# Sixteen variants of a minibinder against a lichenan-specific enzyme IIB

An arginine sits on a loop of the lichenan-specific phosphotransferase enzyme IIB component from Bacillota, offering a binder both a positively charged tip and a long stem to lean against. The site around it includes a proline, a methionine and a helix carrying a second arginine. Every structure and binding effect described here comes from computation, not measurement.

The target: MKITLLCALGMSTSLLVERMKKAASRRELDVKIEAHSVDEIDRQLKDSDVMLLGPQIRYKKKELFKKAEKEKVPIAIIDIRAYGATDGEKVLEQALHLKNNDEEGV

The starting minibinder, 93 residues long: SRTEEYLFRAFSLKEKFEELAERGLVTPEVRRMFEEVHERTITVLEEMVSLDEELEEEESEEEIERIKRKLRILYKIMDELFREHDEIMIMVQ

Predicted structure:
């Protein structure tokens, strides 16, 4: 399972990703977690099981959600409070919950 | 939009603060002060995002103006919260 975070160009999400990886490791989850610039969405949609958007790029929501729907990739905007606190556990849970809801909706 | 500018600014301040704290430049009291202001900032930002989303779906001119009036109030609150951040950042060595 691959979780992709999209952020604004030049924004650092390395600490959030590191904390998400530690949370996944503690739970013994087999997940790959990567952060990429929003400009890479078309390429990343082909290789992602779940996609999360940084709150700062929510103004692109309609465009980005439409692309993800076309590729059948679950997508959401990262919870503002979790992002602001750099809460890797909570963001990981958001991604897992998003994926589970998509599978149940099939 | 102005909400996204505030989001960027708030998260950048948090990142800078944590960087300074990692270098041992932040006392426990200053950390407590920063986290209190940051918590209030995040709460206001959550409301601003909710109102922005309502604005996107609203077609009534009367309701659009009501939402915009609420946003203008929150913008003033955010400007004050950023001044509070600035005062706290002065306390950091």

That loop arginine is the target's Arg58, and both helix 1 and helix 2 of the binder reach it. Each variant is made from, and compared with, the best design so far, called the parent.

## His38Tyr

On binder helix 2, His38 only grazes the target's Gly84. Swapping it for tyrosine is predicted to strengthen binding. The new side chain rests against Gly84 and hydrogen-bonds to its backbone, probably because tyrosine's longer reach suits a spot where glycine leaves the main chain accessible. This variant becomes the parent.

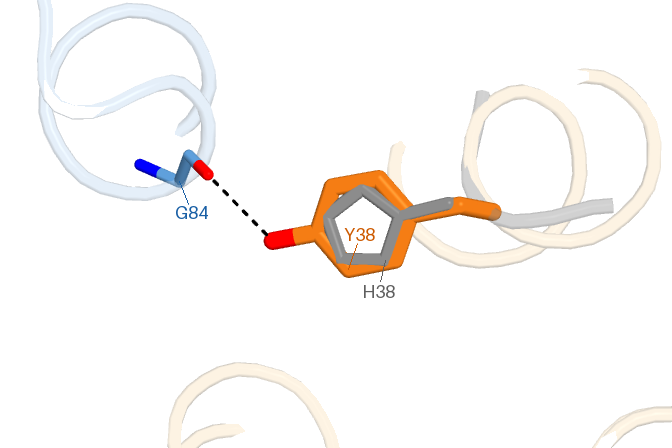
His38Tyr beside the target's Gly84, with the old side chain in gray, the new one in orange and the target in blue. These views use one predicted model apiece and draw its polar contacts as dashes; a bond that most other predictions lack is treated as absent in the text.

## Asp52Leu

Asp52, on binder helix 2, forms a salt bridge with the target's Arg58. Leucine here leaves predicted binding about the same. It lies against Arg58 while the binder's Glu56 picks up a salt bridge to that arginine, which may compensate. The parent keeps Asp52.

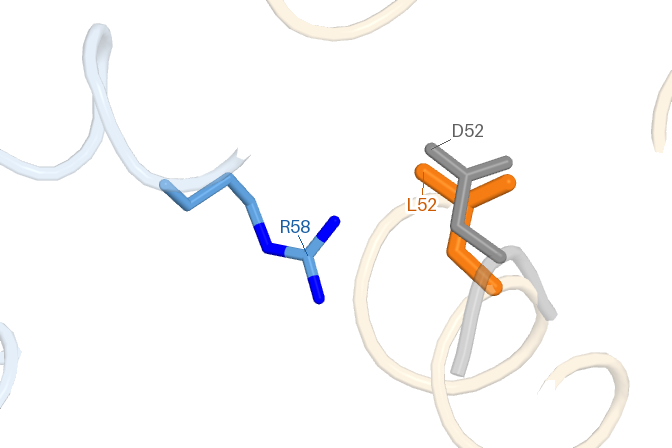
Asp52Leu beside the target's Arg58.

## Thr3Trp

Thr3, early in binder helix 1, makes only faint contact with the target's Arg58. Tryptophan is computed to be highly unfavorable. Its rings press against Arg58, while the binder's Glu4 loses its salt bridge there and Tyr38 loses its hydrogen bond. The bulk seems to displace more useful contacts, and Thr3 stays.

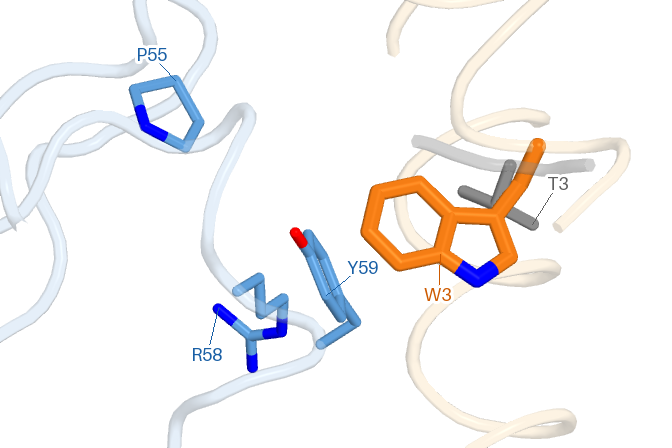
Thr3Trp with the target's Pro55, Arg58 and Tyr59.

## Phe11Arg and Lys14Met

On binder helix 1, Phe11 nestles against the target's Pro55, Tyr83 and Gly84, while Lys14 just brushes Gly84. Together, these swaps are predicted to weaken binding sharply and are dropped. The binder cannot be placed reliably, so its new contacts are unknown. Putting a charge in a largely nonpolar patch is a plausible cause, though neither swap is tested alone.

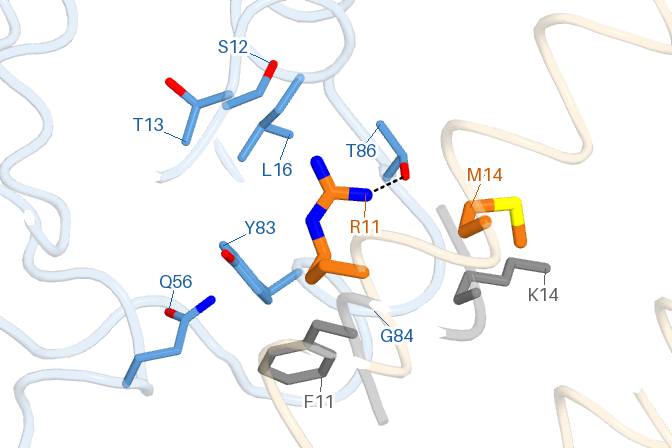
Phe11Arg and Lys14Met with target residues including Gln56, Tyr83 and Gly84.

## Phe11Met

Here the binder's Phe11, set against the target's Pro55, Tyr83 and Gly84, becomes methionine. The swap is predicted to diminish binding. Methionine keeps Tyr83 and Gly84 and reaches the target's own Met11, but lets go of Pro55. A flexible chain probably fills this space less well than a flat ring, so Phe11 remains.

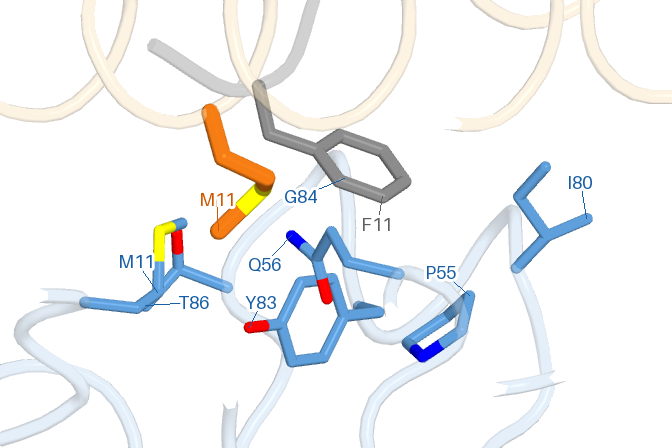
Phe11Met among target residues including Met11, Pro55, Tyr83 and Gly84.

## Leu45Arg

Leu45, on binder helix 2, scarcely reaches the target's Ile80. Arginine in its place is computed to be very unfavorable and is not kept. No dependable model of the complex emerges, so contacts cannot explain the result. One possibility is that leucine supports the binder's own fold in a way a charged residue cannot.

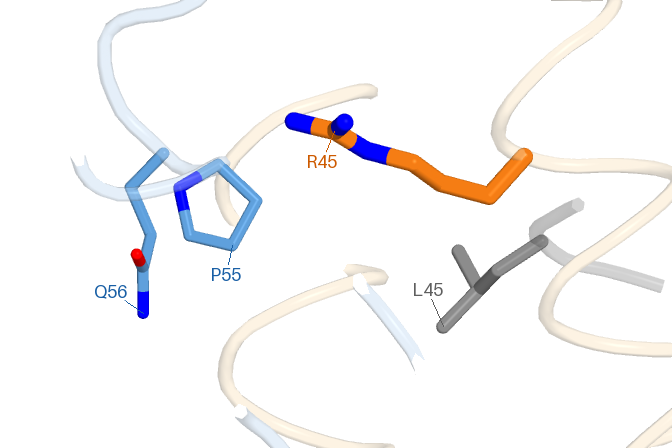
Leu45Arg with the target's Pro55 and Gln56.

## Leu7Gly and Glu39Gln

Leu7 of binder helix 1 touches the target's Pro55, Gln56 and Ile80, and Glu39 of helix 2 forms a salt bridge with the target's Arg81. Changing both is predicted to weaken binding. Glycine retains only a trace of contact with Gln56, glutamine hardly meets Arg81, and the binder shifts position. Lost packing, lost charge or a floppier helix could each contribute. Neither swap is carried forward.

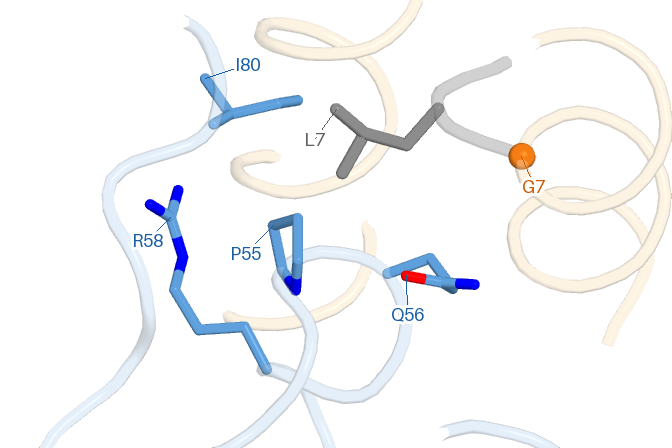
Leu7Gly with the target's Pro55, Gln56, Arg58 and Ile80.

## Phe8Ala

Phe8, on binder helix 1, leans on the target's Met11. Trimming it to alanine is computed to be roughly neutral. Alanine only skims the target's Gln56, and the binder's Glu15 gains a hydrogen bond to the target's Ser12. The ring's contact appears either minor or replaceable, and the parent is unchanged.

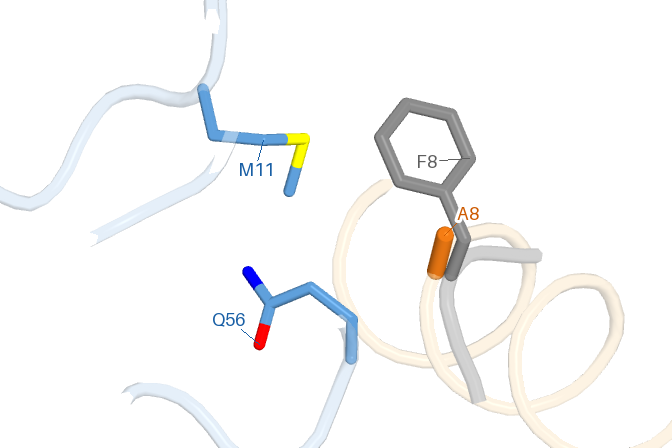
Phe8Ala with the target's Met11 and Gln56.

## Val49Ala

Val49, on binder helix 2, sits against the target's Arg58 and Ile80. Alanine is predicted to boost binding. The backbone at position 49 now hydrogen-bonds to Arg58, and the binder's Phe11 adds contact with the target's Gln56. A smaller side chain may let the arginine approach the main chain, and alanine also suits helices better than valine. Ala49 joins Tyr38 in the parent.

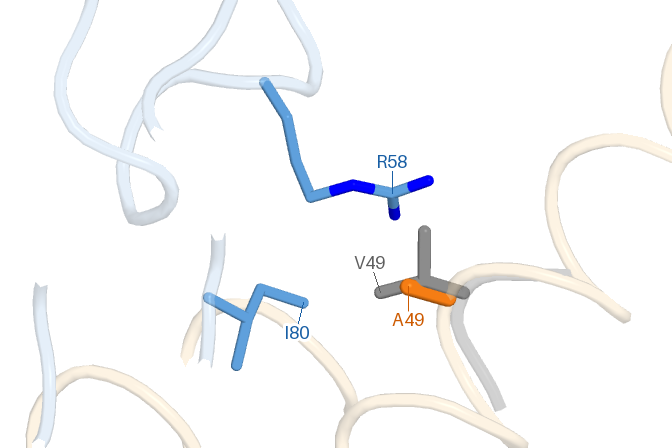
Val49Ala with the target's Arg58 and Ile80.

## Glu46Leu

Glu46, on binder helix 2, lies along the target's Ile80 and Arg81 and forms a salt bridge with the latter, close to the target's similarly charged Asp79. Leucine is computed to be unfavorable. It touches both Ile80 and Arg81 but cannot pair charges. The salt bridge apparently outweighs any repulsion from Asp79, and Glu46 stays.

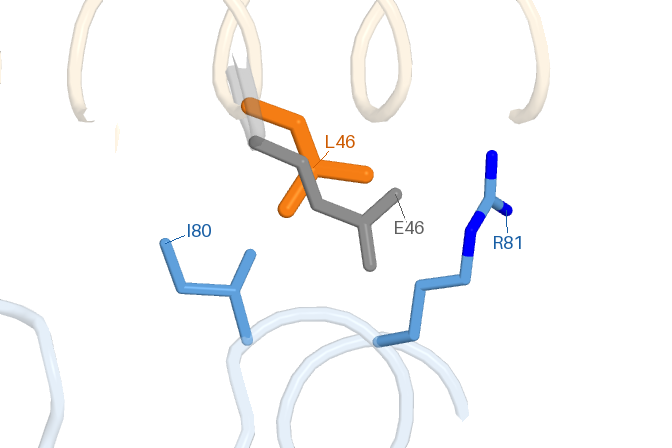
Glu46Leu with the target's Ile80 and Arg81.

## Glu4Ile

Glu4, on binder helix 1, contacts the target's Gln56, Arg58 and Tyr59, with a salt bridge to Arg58. Isoleucine is predicted to diminish binding. It touches only Arg58, which also loses its hydrogen bond to the binder's Ala49 and its salt bridge to Asp52. This branched, nonpolar side chain may unsettle the arginine while giving up Tyr59. The swap is dropped.

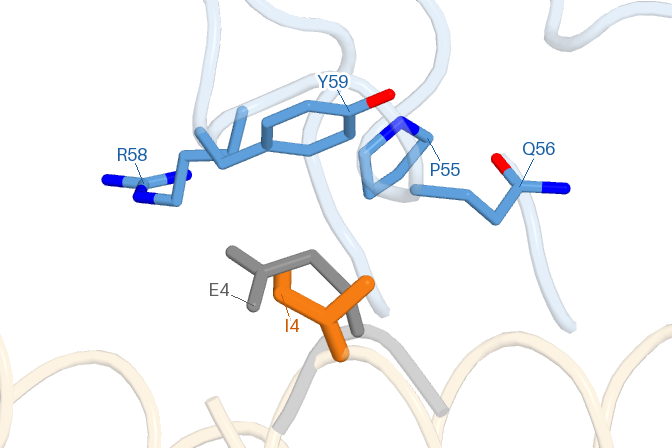
Glu4Ile with the target's Pro55, Gln56, Arg58 and Tyr59.

## Tyr38Glu and Ala49Glu

The binder's Tyr38 hydrogen-bonds to the backbone of the target's Gly84, and Ala49 uses its own backbone to bond with the target's Arg58. Glutamate at both positions is predicted to weaken binding greatly. Glu38 hardly reaches Gly84, and although Glu49 forms a salt bridge with Arg58, the binder's Glu4 loses its own. The missing tyrosine, crowding of acids around Arg58, or both may be responsible. The parent stands.

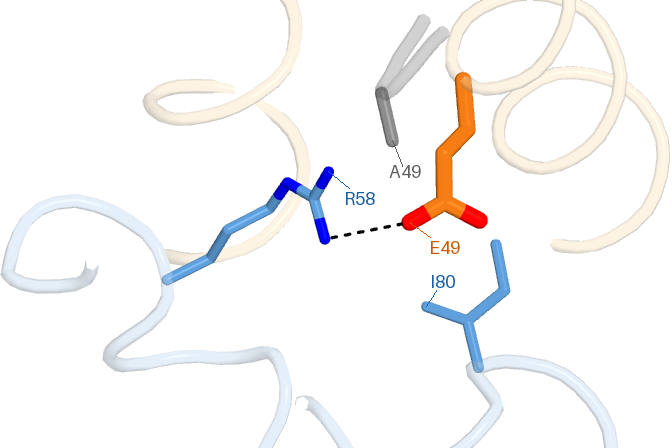
Ala49Glu with the target's Arg58 and Ile80.

## Glu39Asp and Glu46Tyr

Both of these helix 2 glutamates form salt bridges with the target's Arg81, and Glu46 also touches the target's Ile80. The double swap is computed to be unfavorable. Asp39 makes no lasting contact, Tyr46 simply rests on Arg81, and the binder's Thr43 loses its hydrogen bond to that arginine. Stripping Arg81 of polar partners is the likely cost, though it cannot be divided between the swaps. Both glutamates remain.

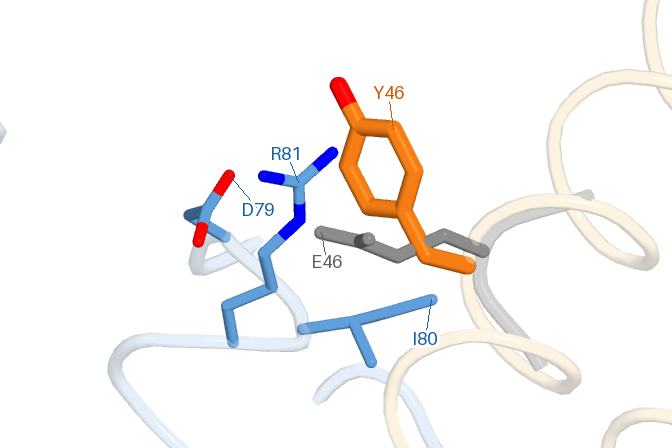
Glu46Tyr with the target's Asp79, Ile80 and Arg81.

## Glu4Tyr and Tyr38Ser

The binder's Glu4 meets the target's Gln56, Arg58 and Tyr59, while Tyr38 holds the target's Gly84. Replacing them with tyrosine and serine is predicted to diminish binding severely. Tyr4 touches only Tyr59, Ser38 has no stable partner, and Arg58 loses its bonds to the binder's Ala49 and Asp52. Losses at two parts of the site probably add up, and neither swap is kept.

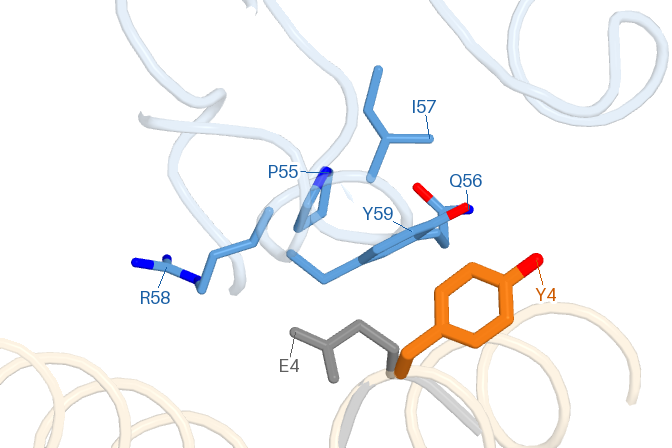
Glu4Tyr with target residues including Gln56, Arg58 and Tyr59.

## Phe11Gly

In the current parent, Phe11 covers the target's Pro55, Gln56, Tyr83 and Gly84. Glycine is computed to be strongly unfavorable. It makes no persistent contact, and the binder also loses the Glu4 salt bridge and Leu7's contact with the target's Ile80. Removing the ring likely leaves a gap and may loosen helix 1. Phe11 is retained.

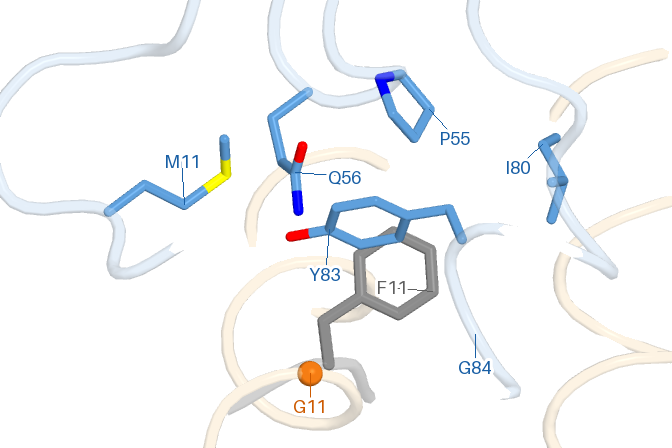
Phe11Gly among target residues including Pro55, Gln56, Tyr83 and Gly84.

## Glu4His and Glu53Asp

Glu4 on binder helix 1 and Glu53 on helix 2 each form a salt bridge with the target's Arg58, and Glu4 also touches the target's Gln56 and Tyr59. This pair of swaps is predicted to strengthen binding. His4 settles against Tyr59, while Asp53 pairs with both Arg58 and the target's Lys61. The binder's Ile42 gains contact with the target's Ile80, though Ala49 loses its hydrogen bond. The link to Lys61 may help offset the lost Glu4 salt bridge, but neither swap can be credited alone. Both are carried forward.

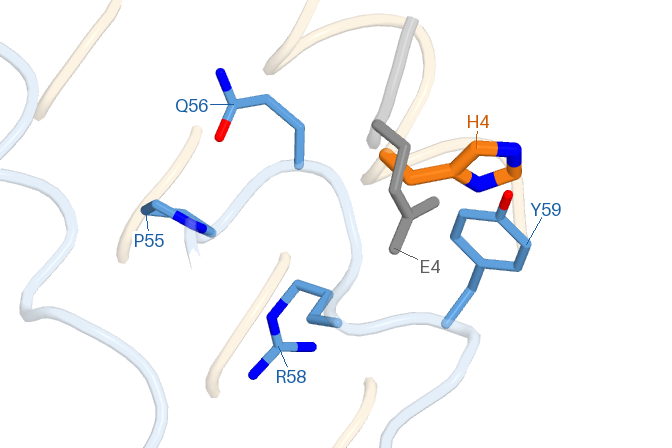
Glu4His with the target's Pro55, Gln56, Arg58 and Tyr59.

## The resulting design

The best design combines His38Tyr, Val49Ala, Glu4His and Glu53Asp. Together they are predicted to boost binding greatly over the start, and the interface is modelled with confidence.

Its sequence: SRTHEYLFRAFSLKEKFEELAERGLVTPEVRRMFEEVYERTITVLEEMASLDDELEEEESEEEIERIKRKLRILYKIMDELFREHDEIMIMVQ

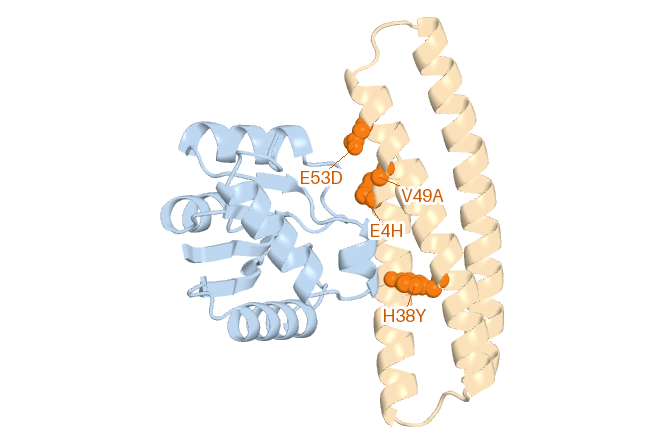
The whole final complex, with the target in pale blue, the binder in pale orange and the side chains changed from the start as orange spheres.

## What this target wants

The predictions favor an aromatic ring at binder position 11, covering the target's Pro55, Tyr83 and Gly84, and a tyrosine at 38 to reach the Gly84 backbone. Leucine at 7 appears to extend that packing, though it is never changed alone. The ring at 8 seems optional.

Around the target's Arg81, they favor glutamate at binder position 46, probably supported by Glu39 and Thr43. Near the target's Arg58, Tyr59 and Lys61, they favor a small alanine at 49 and histidine at 4 combined with aspartate at 53, while position 52 accepts either aspartate or leucine.

The computed results argue against tryptophan at 3, isoleucine at 4, arginine at 45, giving up the ring at 11, and removing the acids that face Arg81.